# A nanobody against ribosomal protein uS17, swap by swap

The surface this nanobody covers is a patch of beta strands and adjoining loops on small ribosomal subunit protein uS17 from Candidatus Dojkabacteria. It mixes exposed hydrophobic side chains with polar and positively charged ones.

Target: MADKKTENKRTPKQLQGTVVSTGMQNTIVVRVEQKYAHPFYGKIIKTHKKYLAHCEDDKVVNGDTVIIEEGKPVSARKTFYFVSKVETRGN

Starting nanobody: QVQLVESGGALVQPGGSLRLSCAASGFTDEIIVERWYRQAPGKEREWVAGMIVFAEYPSYEDSVKGRFTISRDDARNTVYLQMNSLKPEDTAVYYCNVESDGNYWGQGTQVTVSS

Folding the sequences together gives this model.
Amino acid sequence: MADKKTENKRTPKQLQGTVVSTGMQNTIVVRVEQKYAHPFYGKIIKTHKKYLAHCEDDKVVNGDTVIIEEGKPVSARKTFYFVSKVETRGN
Amino acid sequence: QVQLVESGGALVQPGGSLRLSCAASGFTDEIIVERWYRQAPGKEREWVAGMIVFAEYPSYEDSVKGRFTISRDDARNTVYLQMNSLKPEDTAVYYCNVESDGNYWGQGTQVTVSS
Repeated sequence: MADKKTENKRTPKQLQGTVVSTGMQNTIVVRVEQKYAHPFYGKIIKTHKKYLAHCEDDKVVNGDTVIIEEGKPVSARKTFYFVSKVETRGN
Repeated sequence: QVQLVESGGALVQPGGSLRLSCAASGFTDEIIVERWYRQAPGKEREWVAGMIVFAEYPSYEDSVKGRFTISRDDARNTVYLQMNSLKPEDTAVYYCNVESDGNYWGQGTQVTVSS
């Protein structure tokens, strides 16, 4: 039983977004789009928020789609971690 | 048009202090990262300090930690490098770099630390 994996009923907040900066050591800036229905009008609303994530993978570049996960602070203002790149084509 | 103008470079004695400024103008896209680099004669340009602007998140190269402080004035769109306890090996031209929709460089300002 590895229920904690597949049923993965955990868990830390995970976000998917686009890398907009890798210009700082061990840190990426990730832009996350969020969608939700307007509580009054019912229309889909899109918003954007930037996050700092700890990332020691030097192959991550601007424009990559990545998964980041909330965890213990790496530093005073960096509470997310890079998890993986999302491969869109598998080249 | 984008412009970055550094100022504040000077000749100082070892142990002295300087404050460098980099005034940014003409940016139409969000400024994401602001950095200071330096280049000594005959050496490659090296990163010194950086600021991820939206998070007010500074980072420093190991040899300057505790001596240099990066900061910014949002109202003037200006980034600063406060340099304390200067050493002869800090002698270099210091460059401002801004990451926005691309990377932009200033012309540099000379810092010389010598007795």

Every structure here is computed rather than measured, and every verdict on binding comes from a prediction of the interface. Residues are numbered sequentially along each chain, not by an antibody scheme. Each variant is built on, and compared with, the best design so far, which I call the incumbent.

## Around the target's Met24 and Leu52

V33T changes a CDR1 valine that rests against the target's Met24. The variant is predicted to bind more tightly and becomes the incumbent. Thr33 only grazes the target's Ser21 and Met24, while the binder's Arg35 now leans on Met24. A small polar side chain may suit a spot beside a serine, though these light contacts hardly explain the gain.

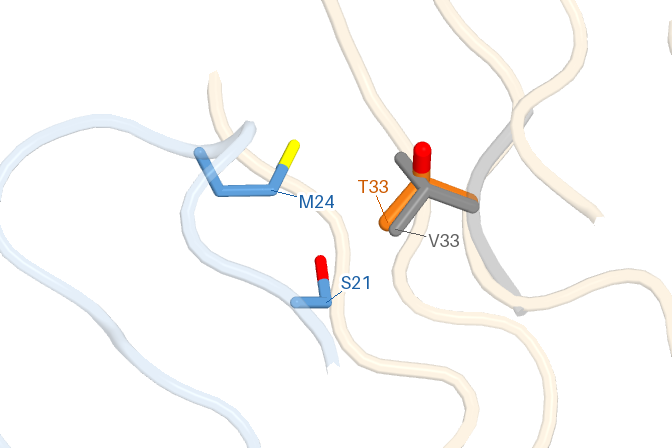
V33T beside target Ser21 and Met24, with the old side chain gray, the new one orange and target residues blue. Throughout, dashed lines are the polar contacts of just the one model drawn; the description keeps to bonds found in a majority of the models.

S59R lengthens a CDR2 serine that now only brushes the target's Met24. The predicted effect is neutral, so the serine stays. Arg59 and the binder's framework Trp47 both settle against Met24, but that extra contact apparently adds little.

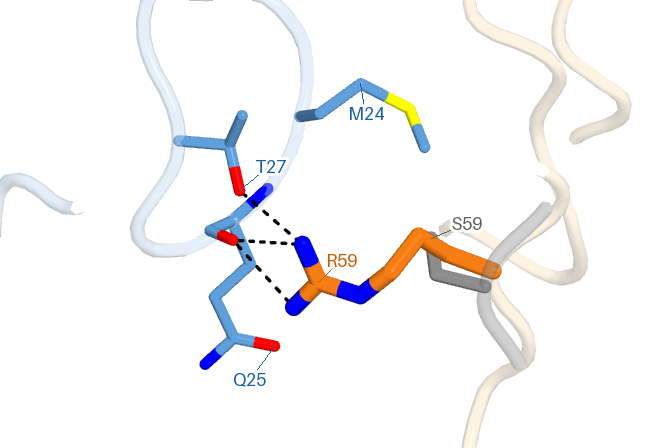
S59R with target Met24, Gln25 and Thr27.

F54L removes a CDR2 ring that lies against the target's Val29, Lys50, Tyr51 and Leu52. It scores far below the incumbent. No reliable pose emerges, so there are no new contacts to read. Leucine is hydrophobic too, but probably cannot cover this patch as a broad, flat ring does.

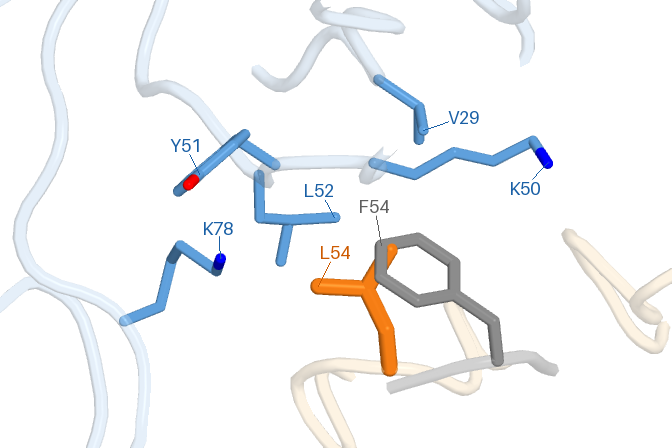
F54L with target Val29, Lys50, Tyr51, Leu52 and Lys78.

M51L alters a CDR2 methionine in faint contact with the target's Met24. The ranking hardly moves, and the swap is dropped. Leucine makes the same faint contact, suggesting a peripheral position.

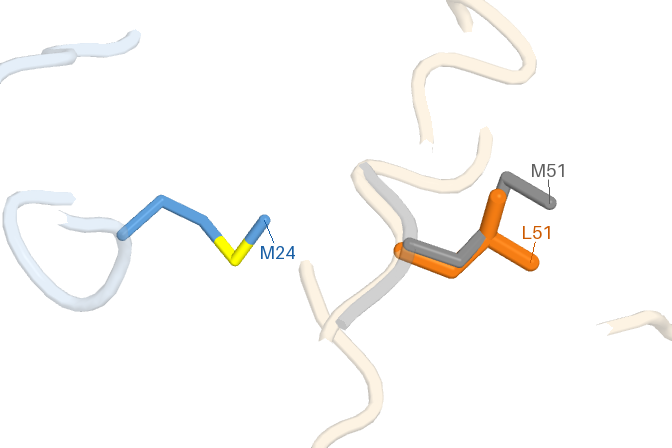
M51L near target Met24.

S59R/D101Y pairs the arginine swap, at the serine brushing target Met24, with a change to a CDR3 aspartate that has no stable partner. This is a better predicted binder, and both swaps are kept. Arg59 rests on the target's Met24, Tyr101 reaches its Val20, and the binder's Ile32 gains contact with Val29. Since S59R alone was neutral, replacing the aspartate probably matters more, perhaps by removing a charge near a hydrophobic strand.

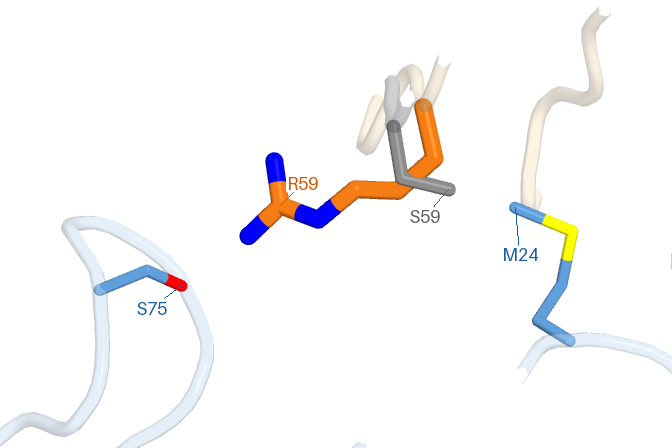
The S59R swap of this pair, with target Met24 and Ser75.

R35V shortens a CDR1 arginine that touches the target's Gly23 and Met24 and hydrogen-bonds to the Gly23 backbone. The variant ranks higher and takes over as incumbent. Val35 still sits against Gly23, while the binder's Trp47 takes up the backbone hydrogen bond and meets target Gln25. The binder's Thr33 also bonds to Ser21, although its Phe54 loses Tyr51. The smaller side chain seems to let its neighbours fit the target loop better.

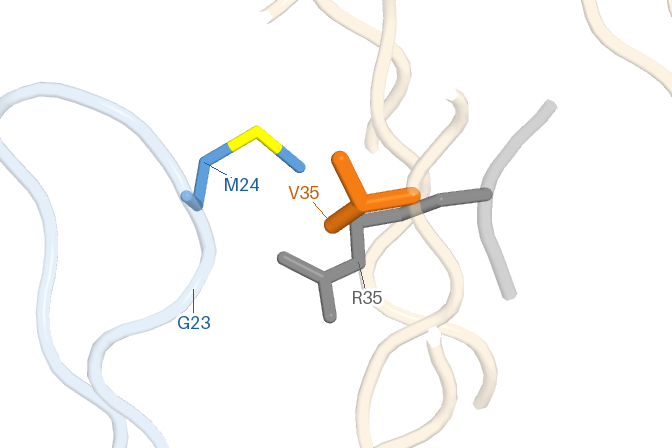
R35V with target Gly23 and Met24.

## CDR2 and the target's lysines

F54Y/Y57L changes two CDR2 aromatics. Phe54 covers the target's Val29, Lys50 and Leu52, while Tyr57 lies on Met24 and Leu52 and hydrogen-bonds to Lys78. The pair is predicted to bind more weakly and is discarded. Tyr54 keeps only Lys50, Leu57 skims its partners without the hydrogen bond, and the binder's Ala55 leaves Leu52. New contacts from binder Thr33 and Glu99 apparently cannot compensate, and either swap could be responsible.

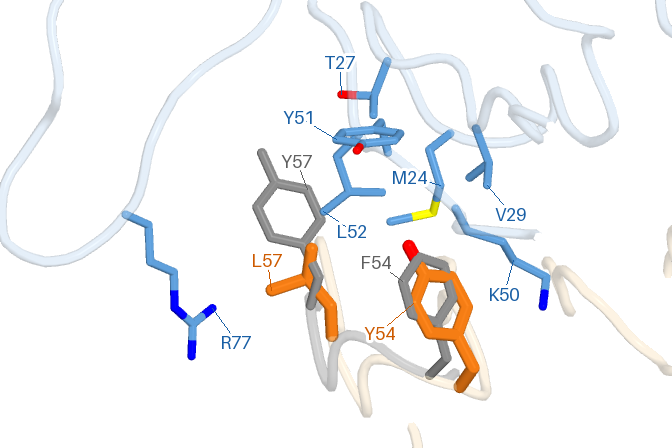
Y57L and F54Y with target Met24, Val29, Lys50, Tyr51 and Leu52.

I32P/Y57L combines the same tyrosine replacement with a proline at a CDR1 isoleucine that contacts the target's Val20 and Val29. It ranks far lower. Pro32 keeps both contacts, but Leu57 again lacks the Lys78 bond, and despite gains elsewhere the binder's Ile52 loses Val29 and its Ala55 loses Leu52. Proline may add backbone strain to the cost of losing the ring.

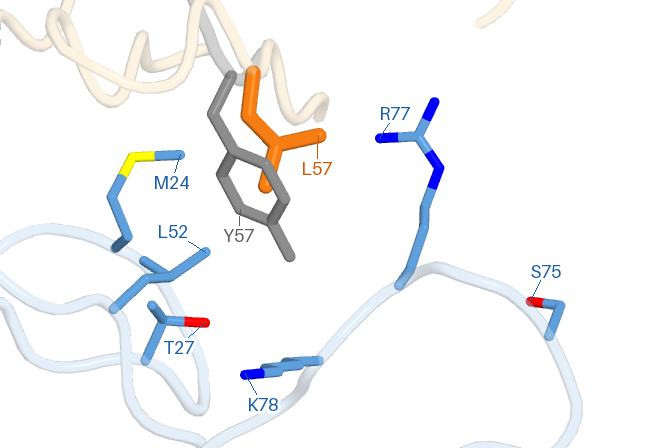
The Y57L swap of this pair, with target Met24, Leu52 and Lys78.

R59S reverts the binder arginine lying on the target's Met24. The variant scores level with the incumbent, which keeps Arg59. Serine makes only glancing contact, while binder Thr33 picks up Met24. Again, position 59 appears to contribute little.

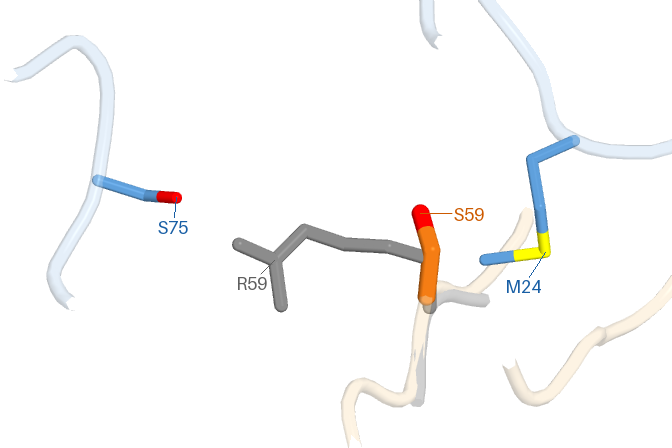
R59S with target Met24 and Ser75.

E30R/Y57L reverses the charge of a CDR1 glutamate salt-bridged to the target's Lys50, and replaces the tyrosine bonded to Lys78. The predicted effect is negative. Arg30 scarcely reaches Lys50 and Leu57 sits loosely, although binder Arg59 gains a hydrogen bond to target Thr27. Facing a lysine with arginine is plausibly unfavorable, but Y57L prevents a separate verdict on it.

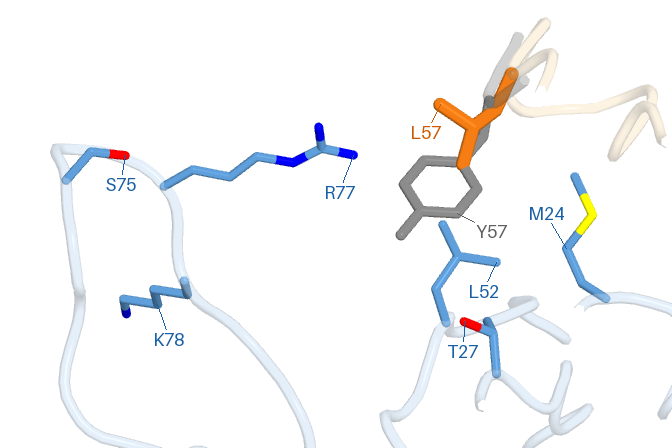
The Y57L swap accompanying E30R, with target Met24, Leu52 and Lys78.

## The target's Gly23 loop and Val20 strand

V35T/G50F puts a hydroxyl on the binder valine against target Gly23, and a ring on a CDR2 glycine that just brushes Met24. The result is a far poorer predicted binder. It has no trustworthy pose. Phenylalanine may not fit where glycine sat, though the threonine could also contribute.

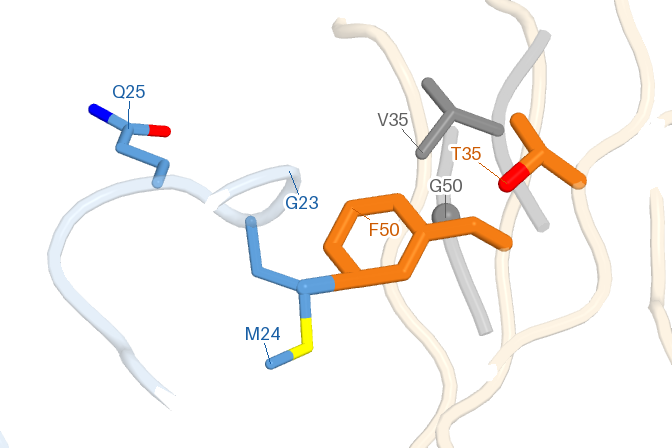
G50F and V35T with target Gly23, Met24 and Gln25.

E34N/V35R changes a CDR1 glutamate with no lasting target contact and restores arginine in place of the valine on target Gly23. This scores below the incumbent. Asn34 finds no partner either. Arg35 reclaims the Gly23 backbone bond, the binder's Trp47 loses that bond and Gln25, and its Tyr57 leaves Met24. This largely mirrors R35V, making arginine the likelier cause.

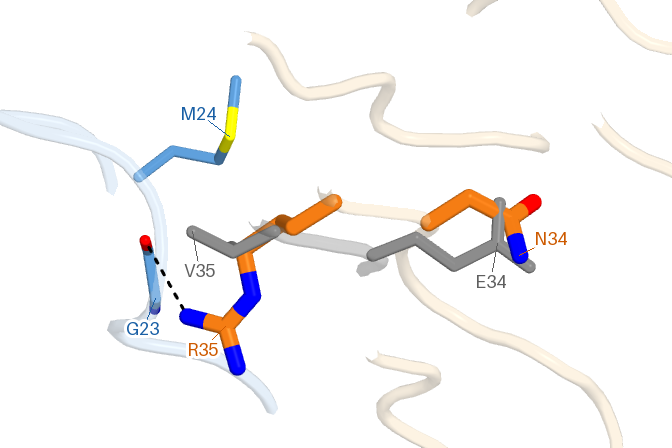
V35R and E34N with target Gly23 and Met24.

T33P replaces the binder threonine that hydrogen-bonds to the target's Ser21. Predicted binding is far weaker. The complex cannot be modelled with confidence. Proline has neither a hydroxyl nor a backbone NH, and since valine here still gave a pose, backbone disruption is a reasonable suspect.

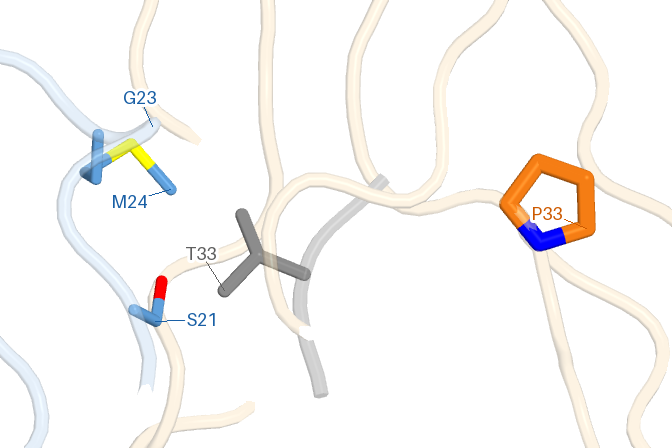
T33P laid onto the earlier design's pose, with target Ser21, Gly23 and Met24.

Y101I exchanges the CDR3 ring resting on the target's Val20. It ranks alongside the incumbent and is not adopted. Ile101 makes no persistent contact, so the earlier gain may owe more to losing aspartate than to touching Val20.

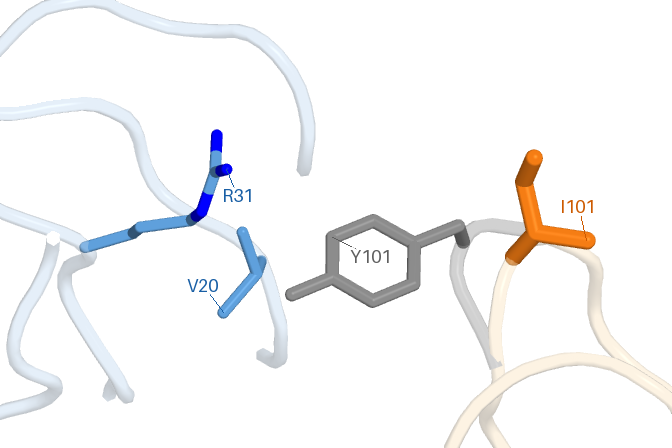
Y101I with target Val20 and Arg31.

## The target's Val29, Leu52 and Ser21

I52V trims a CDR2 isoleucine nestled among the target's Met24, Val29 and Leu52. The predicted effect is negligible, and isoleucine stays. Valine keeps all three partners, though binder Phe54 loses Leu52. Either branched hydrophobe seems adequate.

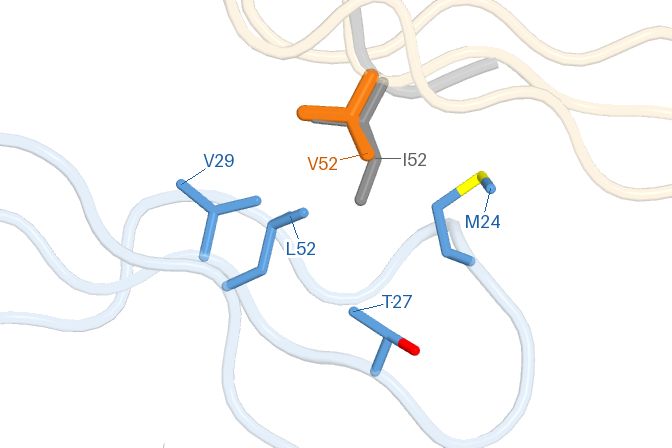
I52V with target Met24, Thr27, Val29 and Leu52.

I32L reshapes the binder side chain on the target's Val20 and Val29. It scores about the same, leaving the incumbent in place. Leu32 holds Val20 and trades Val29 for Lys50, apparently an even exchange.

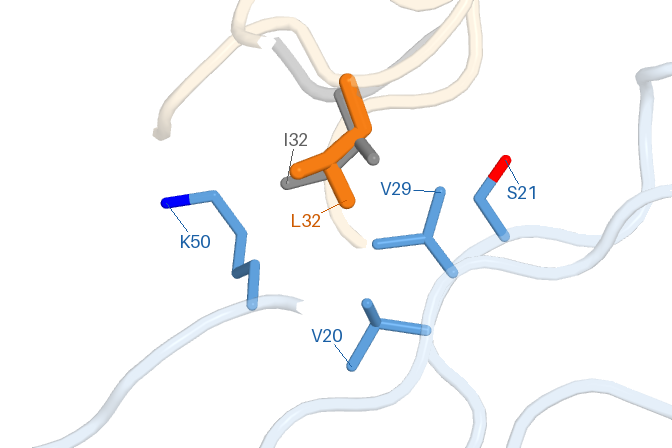
I32L with target Val20, Ser21, Val29 and Lys50.

F54L/Y57E removes the binder ring over target Val29, Lys50 and Leu52, along with the one linking Met24, Leu52 and Lys78. The variant ranks far lower. Leu54 retains only Lys50, while Glu57 grazes Met24, Leu52, Ser75 and Arg77 without forming a salt bridge. F54L was already very damaging alone, so the glutamate's own effect is unclear.

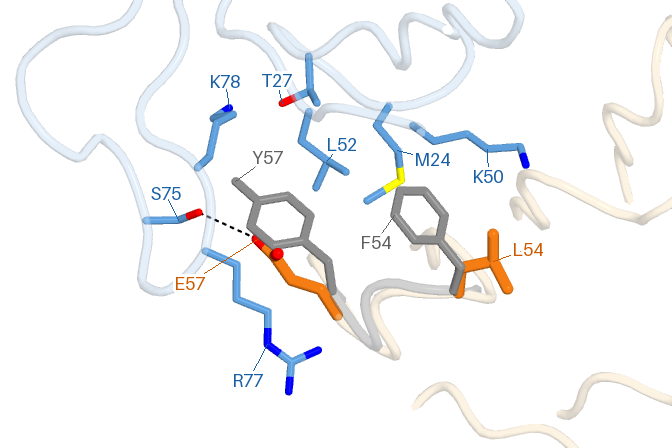
Y57E and F54L with target Met24, Lys50, Leu52, Ser75, Arg77 and Lys78.

F54M/E99S replaces the same phenylalanine and shortens a CDR3 glutamate that hydrogen-bonds to the target's Ser21 and Asn62 and to the backbone of Thr22 and Gly23. It is predicted to bind far more weakly. Met54 hardly meets Lys50, and Ser99 touches Ser21 without any of those bonds. Both losses probably hurt, despite a new backbone bond between binder Tyr101 and target Asn62.

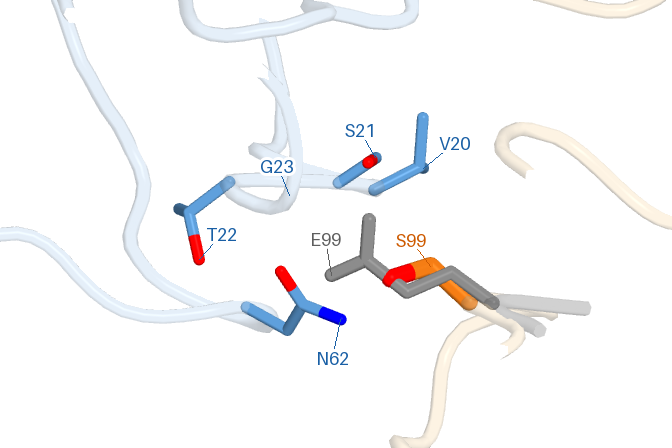
The E99S swap of this pair, with target Ser21, Thr22, Gly23 and Asn62.

Y57F/E99T removes the binder hydroxyl bonded to target Lys78 and shortens that same hydrogen-bonding glutamate. This scores far below the incumbent. Phe57 keeps Met24 and Leu52 and adds Arg77, but loses the Lys78 bond. Thr99 merely rests on Ser21, and binder Tyr101 leaves Val20. With the ring's packing preserved, the lost hydrogen bonds are the likely cause, though the two swaps cannot be separated.

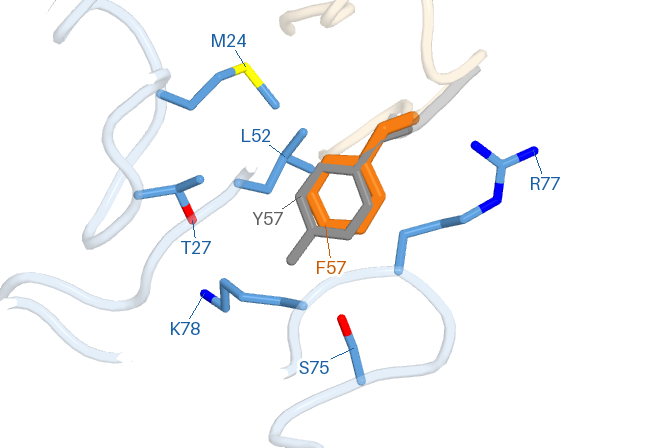
The Y57F swap of this pair, with target Met24, Leu52, Arg77 and Lys78.

## What this surface wants

The best design carries V33T/R35V/S59R/D101Y. It ranks far higher than the start, and its predicted interface is moderately confident.

Final nanobody: QVQLVESGGALVQPGGSLRLSCAASGFTDEIITEVWYRQAPGKEREWVAGMIVFAEYPRYEDSVKGRFTISRDDARNTVYLQMNSLKPEDTAVYYCNVESYGNYWGQGTQVTVSS

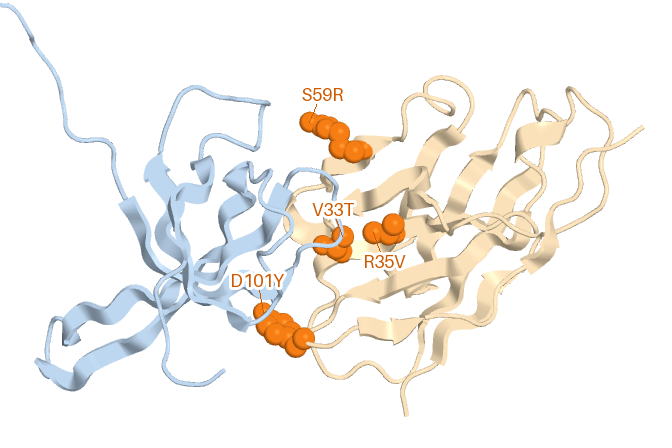
The whole final complex, with the target pale blue, the binder pale orange and side chains that differ from the start as orange spheres.

The predictions favor hydrophobic cover over the target's Met24, Val29 and Leu52. On the binder, that means phenylalanine at 54, a branched hydrophobe at 52, and isoleucine or leucine at 32 beside target Val20. They also favor keeping binder Tyr57 for Lys78, Glu30 for Lys50 and Glu99 for the hydrogen bonds around Ser21, although those three were only changed in pairs.

Against the target's Ser21 to Gly23 stretch, compact binder residues do best: threonine at 33 and valine at 35, which leaves room for Trp47 to reach the backbone. Binder positions 51 and 59 tolerate the swaps tried, and 101 accepts tyrosine or isoleucine in place of aspartate.

The predictions argue against leucine at binder position 54, proline at 33 and arginine at 35. On the weaker evidence of paired swaps, also avoid proline at 32, bulk at 50, loss of the tyrosine at 57 and a short side chain at 99.